Biochemist: The target is a protein containing a tyrosine-specific phosphatase domain, and the binder is a 63-residue minibinder.

The target sequence is: MPIRPSYWPERGQPERTEPFTWIVEGVIAASWWPDPYVFDIFEEKRIKAVVNVCEFDNRKDVPKRFDYHFIHVPDFGVPTEQQIDRFLDIMDQHHAAKEPVVVHCVAGCGRTGQFIIAWCAKVGFIPKGTDPVQWIRARRKCCLETGAQIECAKRLTKKFRG

The starting binder is: SEAQEKAAELYERMIAHAEKTGSSELRYFANLLRNAVKTAGDEKVLLRSVEFFERLFKEFFLR

The two are predicted to dock like this:
């Protein structure tokens, strides 16, 4: 049964997200779950590593030229300290090598935002005295979707910001 | 076009299943497919995206 494009929801994306956003230019980005279109963006932006923080592993779809890391976080989840520590290690290694990293879940908002805040707080990209929620939302407005994720982000910032 | 018709058919199946199961993640994946239709300038690119999302739907949500 043919369905004409005019029957598609014409309002913008339900979450009003971008496919790819630098949180810190040339260093760390957030994205949608990557399909071929989003992978082309990764190429254009010179991404070297992909960190998937979703419940589904997409290694089979990620081109081999990207370093791929998977940290399994259930839907709407808050990462454990061990998951955060692993992410910080991954980011420290890539950042030391000047390799830009993209982090994604499905929308690149909730789970993704918590991990990105932790590392950015640790390395000093979130200035002291700055609300981390406002900081990340000024860069990608969908970040942190639940109260639990917001509280996690604040806790991580307090723990890691110098 | 043929890729657009396939995309619309897949979208409807994904949305119907998301409504049946209450899956917000599947609804978001369906919206990503819709974005591919709106932004693809090339039938081959769109067809690849449709094949990608159909495999994702089958693998992650029908099993």
């Amino acid at each position: 049964m043919p369905i004409r494009p005019s029957y598609w929801p014409e309002r913008g994306q339900p979450e009003r997200t971008e496919p790819f956003t630098w949180i810190v230019e040339g260093v760390i980005a957030a994205s949608w779950w990557p399909d071929p279109y989003v992978f082309d963006i990764f190429e254009e932006k010179r991404i070297k590593a992909v960190v998937n923080v979703c419940e589904f592993d997409n290694r089979k779809d990620v081109p081999k030229r990207f370093d791929y890391h998977f940290i399994h976080v259930p839907d709407f989840g808050v990462p454990t300290e061990q998951q955060i520590d692993r992410f910080l290690d991954i980011m420290d290694q890539h950042h030391a090598a000047k390799e830009p990293v993209v982090v994604h879940c499905v929308a690149g908002c909730g789970r993704t935002g918590q991990f990105i805040i932790a590392w950015c707080a640790k390395v000093g990209f979130i200035p002291k005295g700055t609300d981390p929620v406002q900081w990340i939302r000024a860069r990608r407005k969908c970040c942190l979707e639940t109260g639990a994720q917001i509280e996690c982000a604040k806790r991580l910032t307090k723990k890691f910001r110098g | 076009s043929e890729a657009q018709e396939k995309a619309a058919e897949l979208y409807e199946r994904m949305i119907a299943h998301a409504e049946k199961t209450g899956s917000s993640e599947l609804r978001y994946f369906a919206n990503l497919l819709r974005n591919a239709v709106k932004t693809a300038g090339d039938e081959k690119v769109l067809l690849r995206s449709v094949e990608f999302f159909e495999r994702l739907f089958k693998e992650f949500f029908l099993r």

What is the site like?

Structural biologist: It is mostly loops, with aromatic target residues such as W8, W32, W33 and F56 among charged ones such as D35, D75 and R111. All structures and binding outcomes here come from computation rather than measurement. Each variant is compared with its parent, the best design so far.

Biochemist: Would K38A make the binder worse or better?

Structural biologist: Better, by prediction, so it is carried forward. The lysine only grazes target E10, and alanine makes no lasting contact, while binder A8 shifts from target I3 to Y7. These contacts do not clearly explain the gain.

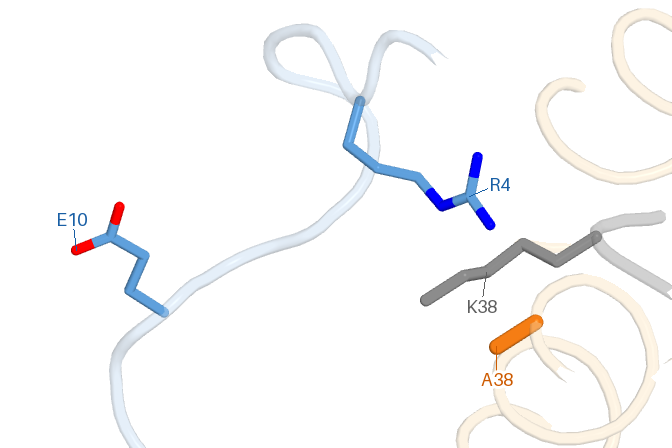
K38A near target R4 and E10, with the old side chain gray, the new one orange and target residues blue. Each close-up shows one of several predicted models, with close polar atoms joined by dashes; a bond that most other predictions lack is treated as absent in the text.

Biochemist: Is binding preserved, improved or reduced following A40Y?

Structural biologist: Predicted binding is greatly improved, and the parent becomes K38A/A40Y. Alanine in this binder loop has no stable partner, whereas tyrosine lies against target W32, D35 and Y37 and hydrogen-bonds to D35. Binder T39 also gains target W32, though binder F53 loses target D35. The ring probably covers unused surface while its hydroxyl suits the carboxylate.

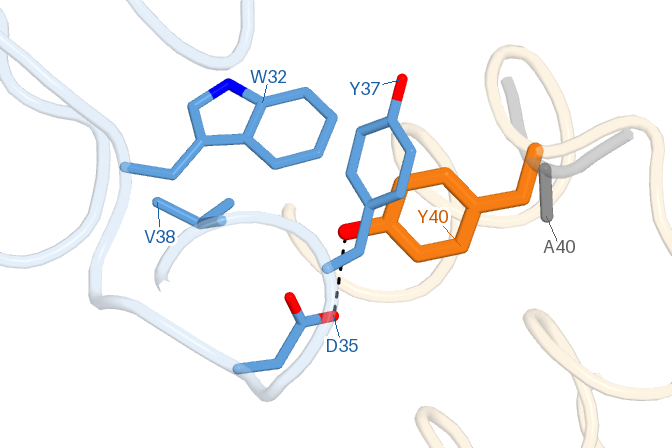
A40Y with target W32, D35 and Y37.

Biochemist: Does R34W bring stronger binding than the parent's?

Structural biologist: No, modelled binding matches the parent's, so arginine stays. In binder helix 2, it rests on target W8. Tryptophan adds target Q13, P14 and R16, and binder N35 gains hydrogen bonds. However, binder A8 and Y28 lose packing against target W8 and E145, respectively, which may offset that.

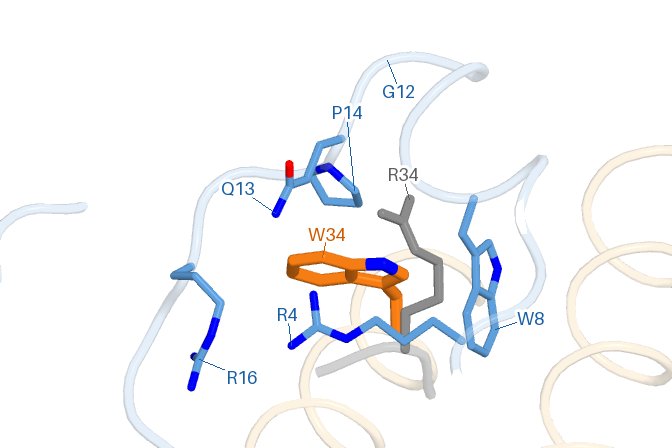
R34W with target W8, Q13, P14 and R16.

Biochemist: Does Y11M impair binding?

Structural biologist: No, predicted binding is intact, though the mutation is not kept. The helix 1 tyrosine leans on target W8, while methionine merely brushes target Y7. Binder A8 and V37 lose W8 too, suggesting that this packing is not decisive.

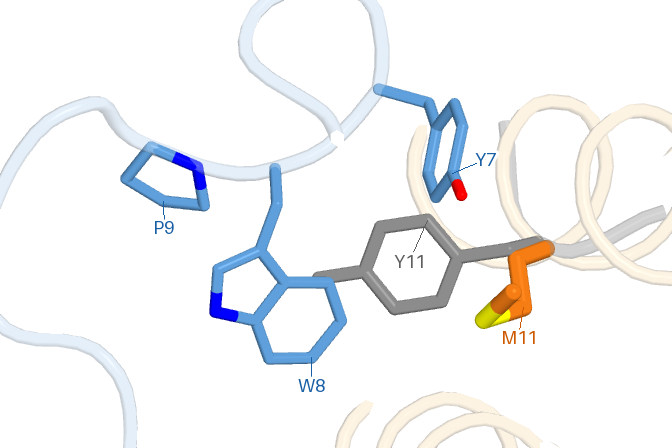
Y11M with target Y7, W8 and P9.

Biochemist: Is Y28K/V37A an improvement?

Structural biologist: Yes, a predicted improvement, and both mutations join the parent. In helix 2, binder Y28 touches target F76, V106 and E145, hydrogen-bonding to the last. Lysine keeps F76 and V106 and forms salt bridges with target D75 and E145, while binder S24 gains a hydrogen bond to D75. Binder position 37 touches target W8 either way. Pairing with both acids plausibly outweighs repulsion from nearby target R111, but neither mutation is tested alone.

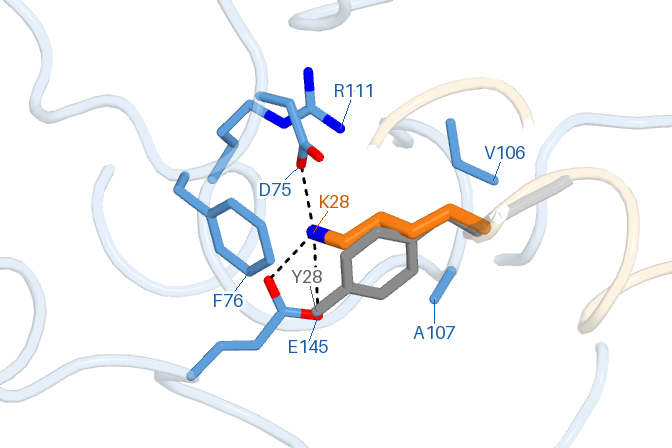
Y28K with target D75, F76, V106, R111 and E145.

Biochemist: Is E12M/F61H favourable or unfavourable?

Structural biologist: Neither; it looks neutral in the model and is set aside. Binder position 12 trades a hydrogen bond to target Y7 for packing on target P9, and histidine at 61 loses the phenylalanine's contact with target F56. New contacts between the binder's N-terminal end and target Y7 may compensate.

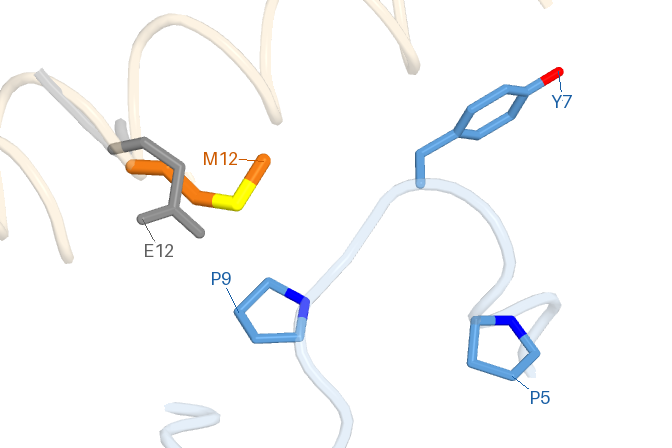
E12M with target P5, Y7 and P9.

Biochemist: Would R34M make binding worse or better?

Structural biologist: Neither, as predicted, and the parent stands. Arginine contacts target W8 and P9; methionine keeps W8 and exchanges P9 for Q13 and P14. The positive charge appears dispensable here.

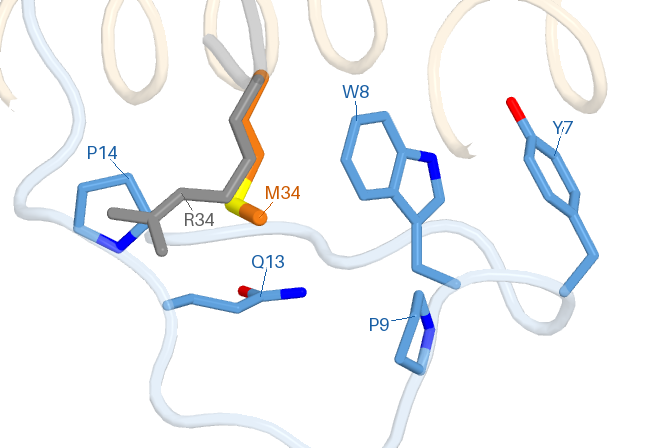
R34M with target W8, P9, Q13 and P14.

Biochemist: What happens to binding following L32V/G41K?

Structural biologist: It is predicted to be preserved, and neither mutation is kept. Binder L32 touches target W32, W33 and V106, and the shorter valine loses W33. Lysine in the binder loop gives up the glycine's backbone hydrogen bond to target R11 and finds no steady partner. Gains elsewhere, including binder T39 against target P19, may balance these losses.

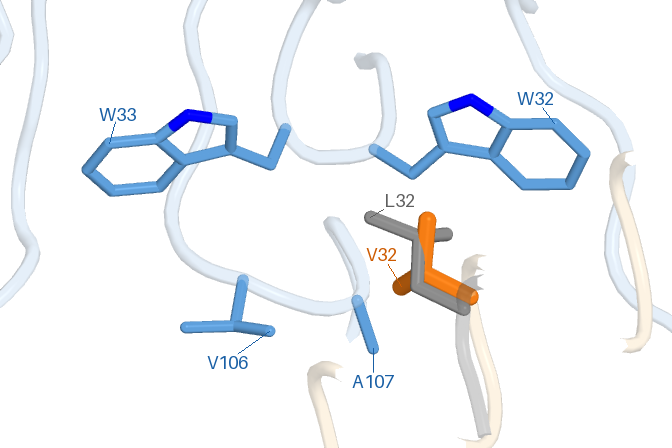
L32V with target W32, W33 and V106.

Biochemist: Does E12V strengthen binding?

Structural biologist: No, computed binding is level with the parent's, so glutamate remains. Like methionine, valine replaces the hydrogen bond to target Y7 with nonpolar contact to target P9, apparently an even trade.

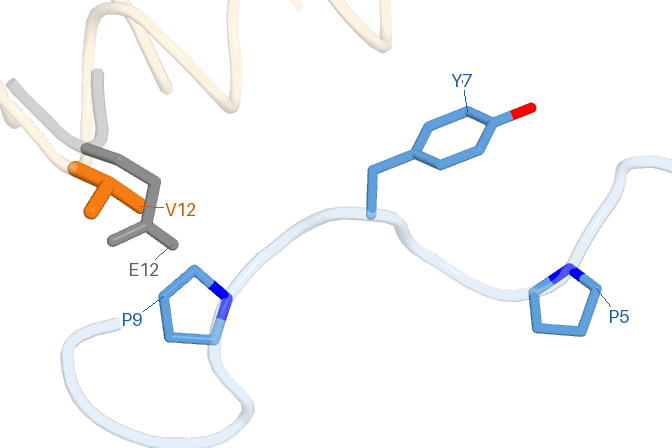
E12V with target P5, Y7 and P9.

Biochemist: Does F53N harm binding?

Structural biologist: No, binding is expected to hold, and the parent is unchanged. This helix 3 phenylalanine only skims target D35, and asparagine has no persistent contact, so there is probably little to lose at the interface.

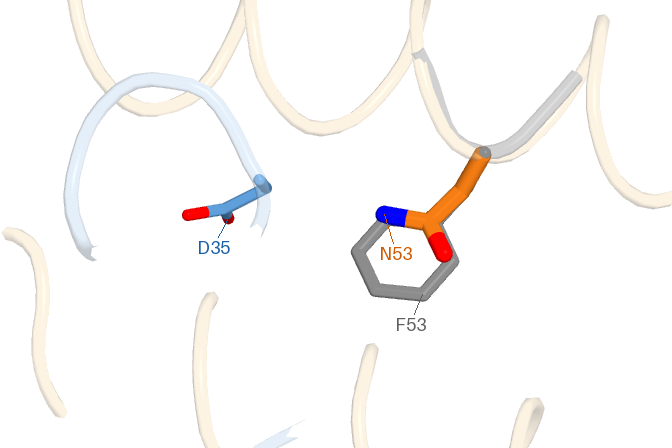
F53N with target D35.

Biochemist: Does A8V/N35F represent an improvement?

Structural biologist: No, it is predicted to be neither better nor worse, and is not adopted. Valine retains the alanine's contact with target W8 and adds target P5. Phenylalanine keeps target W32 but exchanges the asparagine's hydrogen bond to target T17 for packing along target P14, E15 and R16. The broader contact may only repay the lost bond.

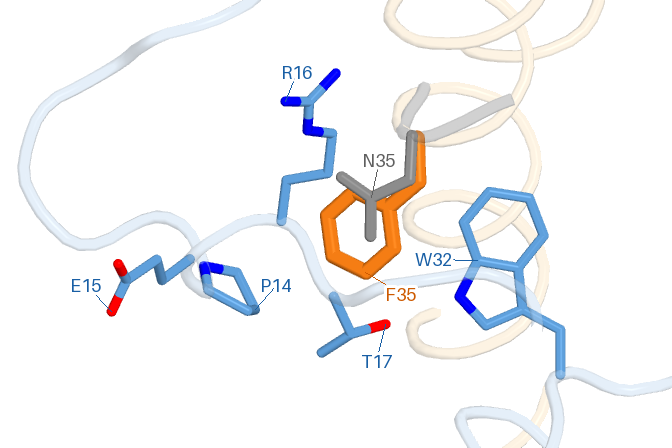
N35F with target P14, E15, R16, T17 and W32.

Biochemist: Is F53Q favourable for binding, or unfavourable?

Structural biologist: It is modelled as neutral, so phenylalanine stays. Glutamine loses the marginal contact with target D35, and binder F52 slips off target W33. As with asparagine, the result suggests that the interface does not need a ring at 53.

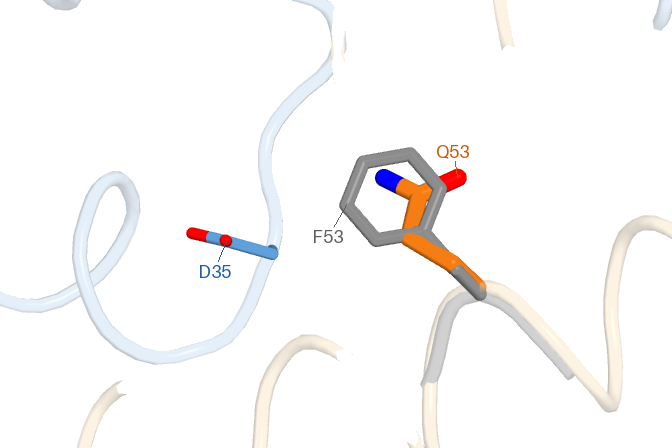
F53Q with target D35.

Biochemist: Would Y40L leave the binder better or worse?

Structural biologist: Worse, by prediction, so tyrosine is retained. Leucine still touches target Y37 but loses the packing on target W32 and D35, along with the hydrogen bond. Hydrophobicity alone seems insufficient, although neither leucine nor alanine separates the value of the ring from that of its hydroxyl.

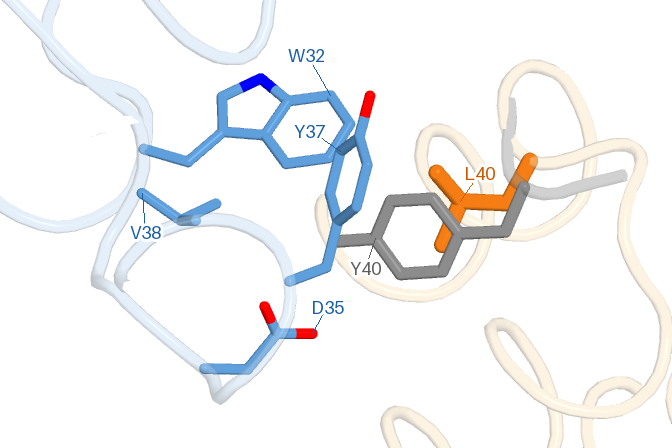
Y40L with target W32, D35 and Y37.

Biochemist: Is binding improved, reduced or preserved with E59K?

Structural biologist: Preserved in the prediction, with no change of parent. The helix 3 glutamate has no dependable target contact in this parent, and lysine scarcely reaches target K60. That is probably why reversing the charge is tolerated.

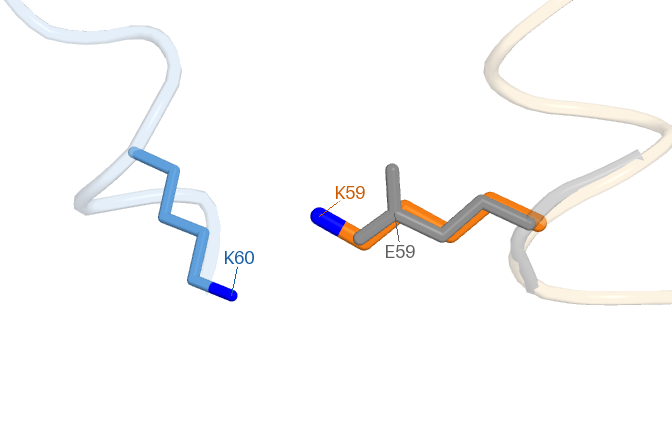
E59K with target K60.

Biochemist: Does R34W give stronger binding now that the parent carries Y28K/V37A?

Structural biologist: No, predicted binding again matches the parent's, and it is left out. Tryptophan keeps the arginine's contact with target W8 and swaps target P9 for Q13 and P14. Binder N35 moves from target T17 to E15 and R16. The contacts seem to be redistributed without net benefit.

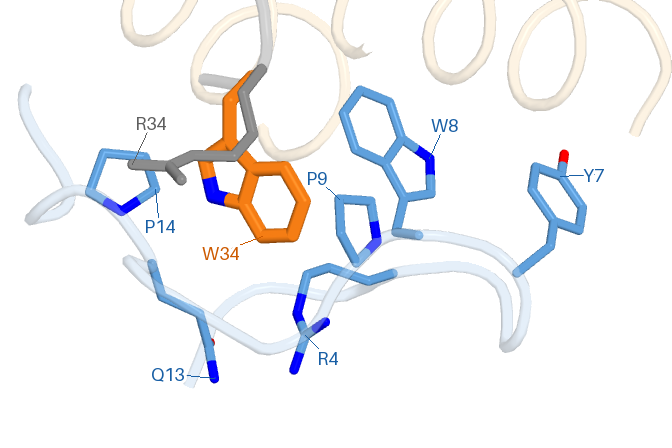
R34W with target W8, P9, Q13 and P14.

Biochemist: Does Q4E/N35D weaken binding?

Structural biologist: No, computed binding is intact, but neither mutation is carried forward. Binder position 4 exchanges a hydrogen bond to target W8 for a salt bridge with target R11. Aspartate at 35 keeps the asparagine's partners, target T17 and W32, and adds target R16. The cost of partly shielding new charges from water may cancel their benefit.

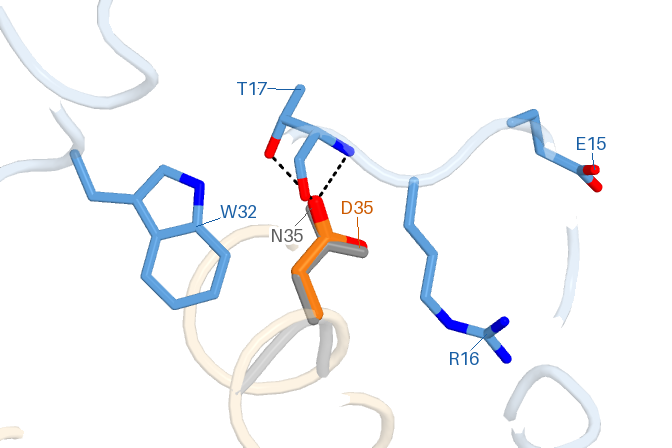
N35D with target R16, T17 and W32.

Biochemist: Does E5R/E25D improve on the parent?

Structural biologist: No, it is predicted to bind about equally, so the parent stays. Binder position 5 shifts from target P2 to Y7. At 25, the shorter aspartate loses target V106 but keeps target F56 and gains a backbone hydrogen bond to target D75. Both acids form a salt bridge with target R111 despite the nearby negative charges of target E55 and D75, which may make them interchangeable.

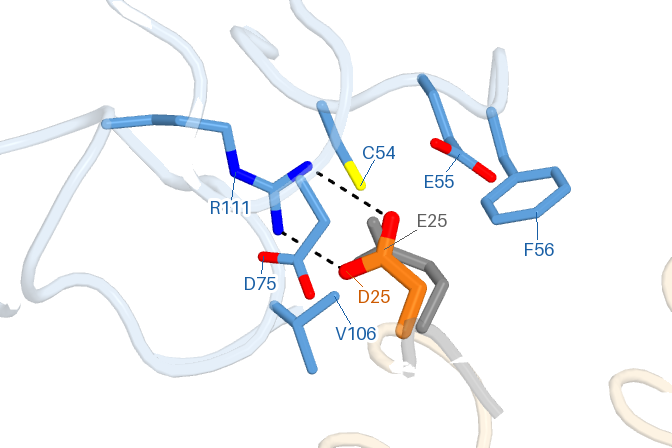
E25D with target E55, F56, D75, V106 and R111.

Biochemist: Is T39L favourable or unfavourable?

Structural biologist: Neither; the prediction is neutral, and threonine remains. At the end of binder helix 2, it touches target W32, and leucine extends to target P19 and Y37 as well. The contacts do not explain why this brings no gain.

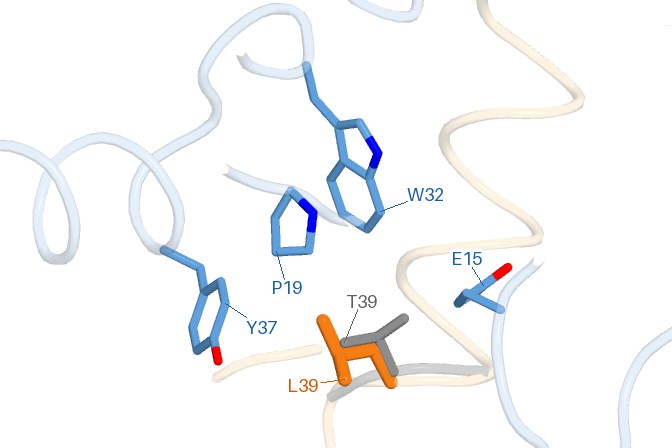
T39L with target P19, W32 and Y37.

Biochemist: Which design is best overall?

Structural biologist: Y28K/V37A/K38A/A40Y, which is predicted to bind far better than the start and has a confidently modelled interface.

Its sequence is: SEAQEKAAELYERMIAHAEKTGSSELRKFANLLRNAAATYGDEKVLLRSVEFFERLFKEFFLR

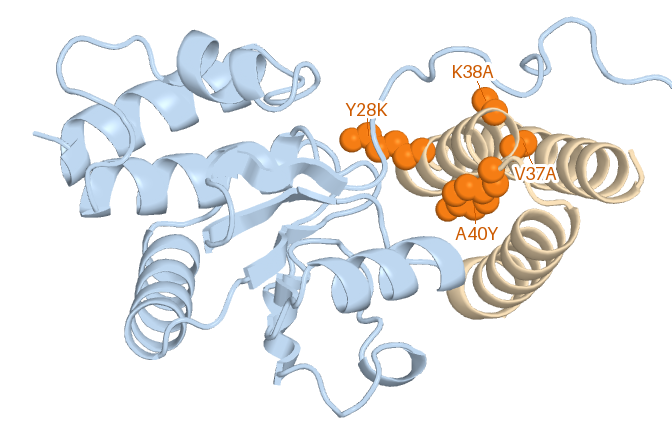
The final complex, with the target pale blue, the binder pale orange and side chains that differ from the start as orange spheres.

Biochemist: What does this target want from a binder?

Structural biologist: The predictions most clearly favour tyrosine at binder position 40, spanning target W32 and Y37 and hydrogen-bonding to target D35. They also favour alanine over lysine at 38 and, as a pair, alanine at 37 with a lysine at 28 that bridges target D75 and E145.

The modelled interface also rests on an acid at binder position 25 facing target R111, and on hydrophobic binder residues F29, L32, F52, L56 and F60 around target W33. Of those hydrophobic positions, only 32 is varied, so their importance is inferred from contacts.

The predictions argue against alanine or leucine at 40. They tolerate the alternatives tried at binder positions 12, 34, 53 and 59, and give no reason to add bulk at 34, 35 or 39 simply to touch more of the target.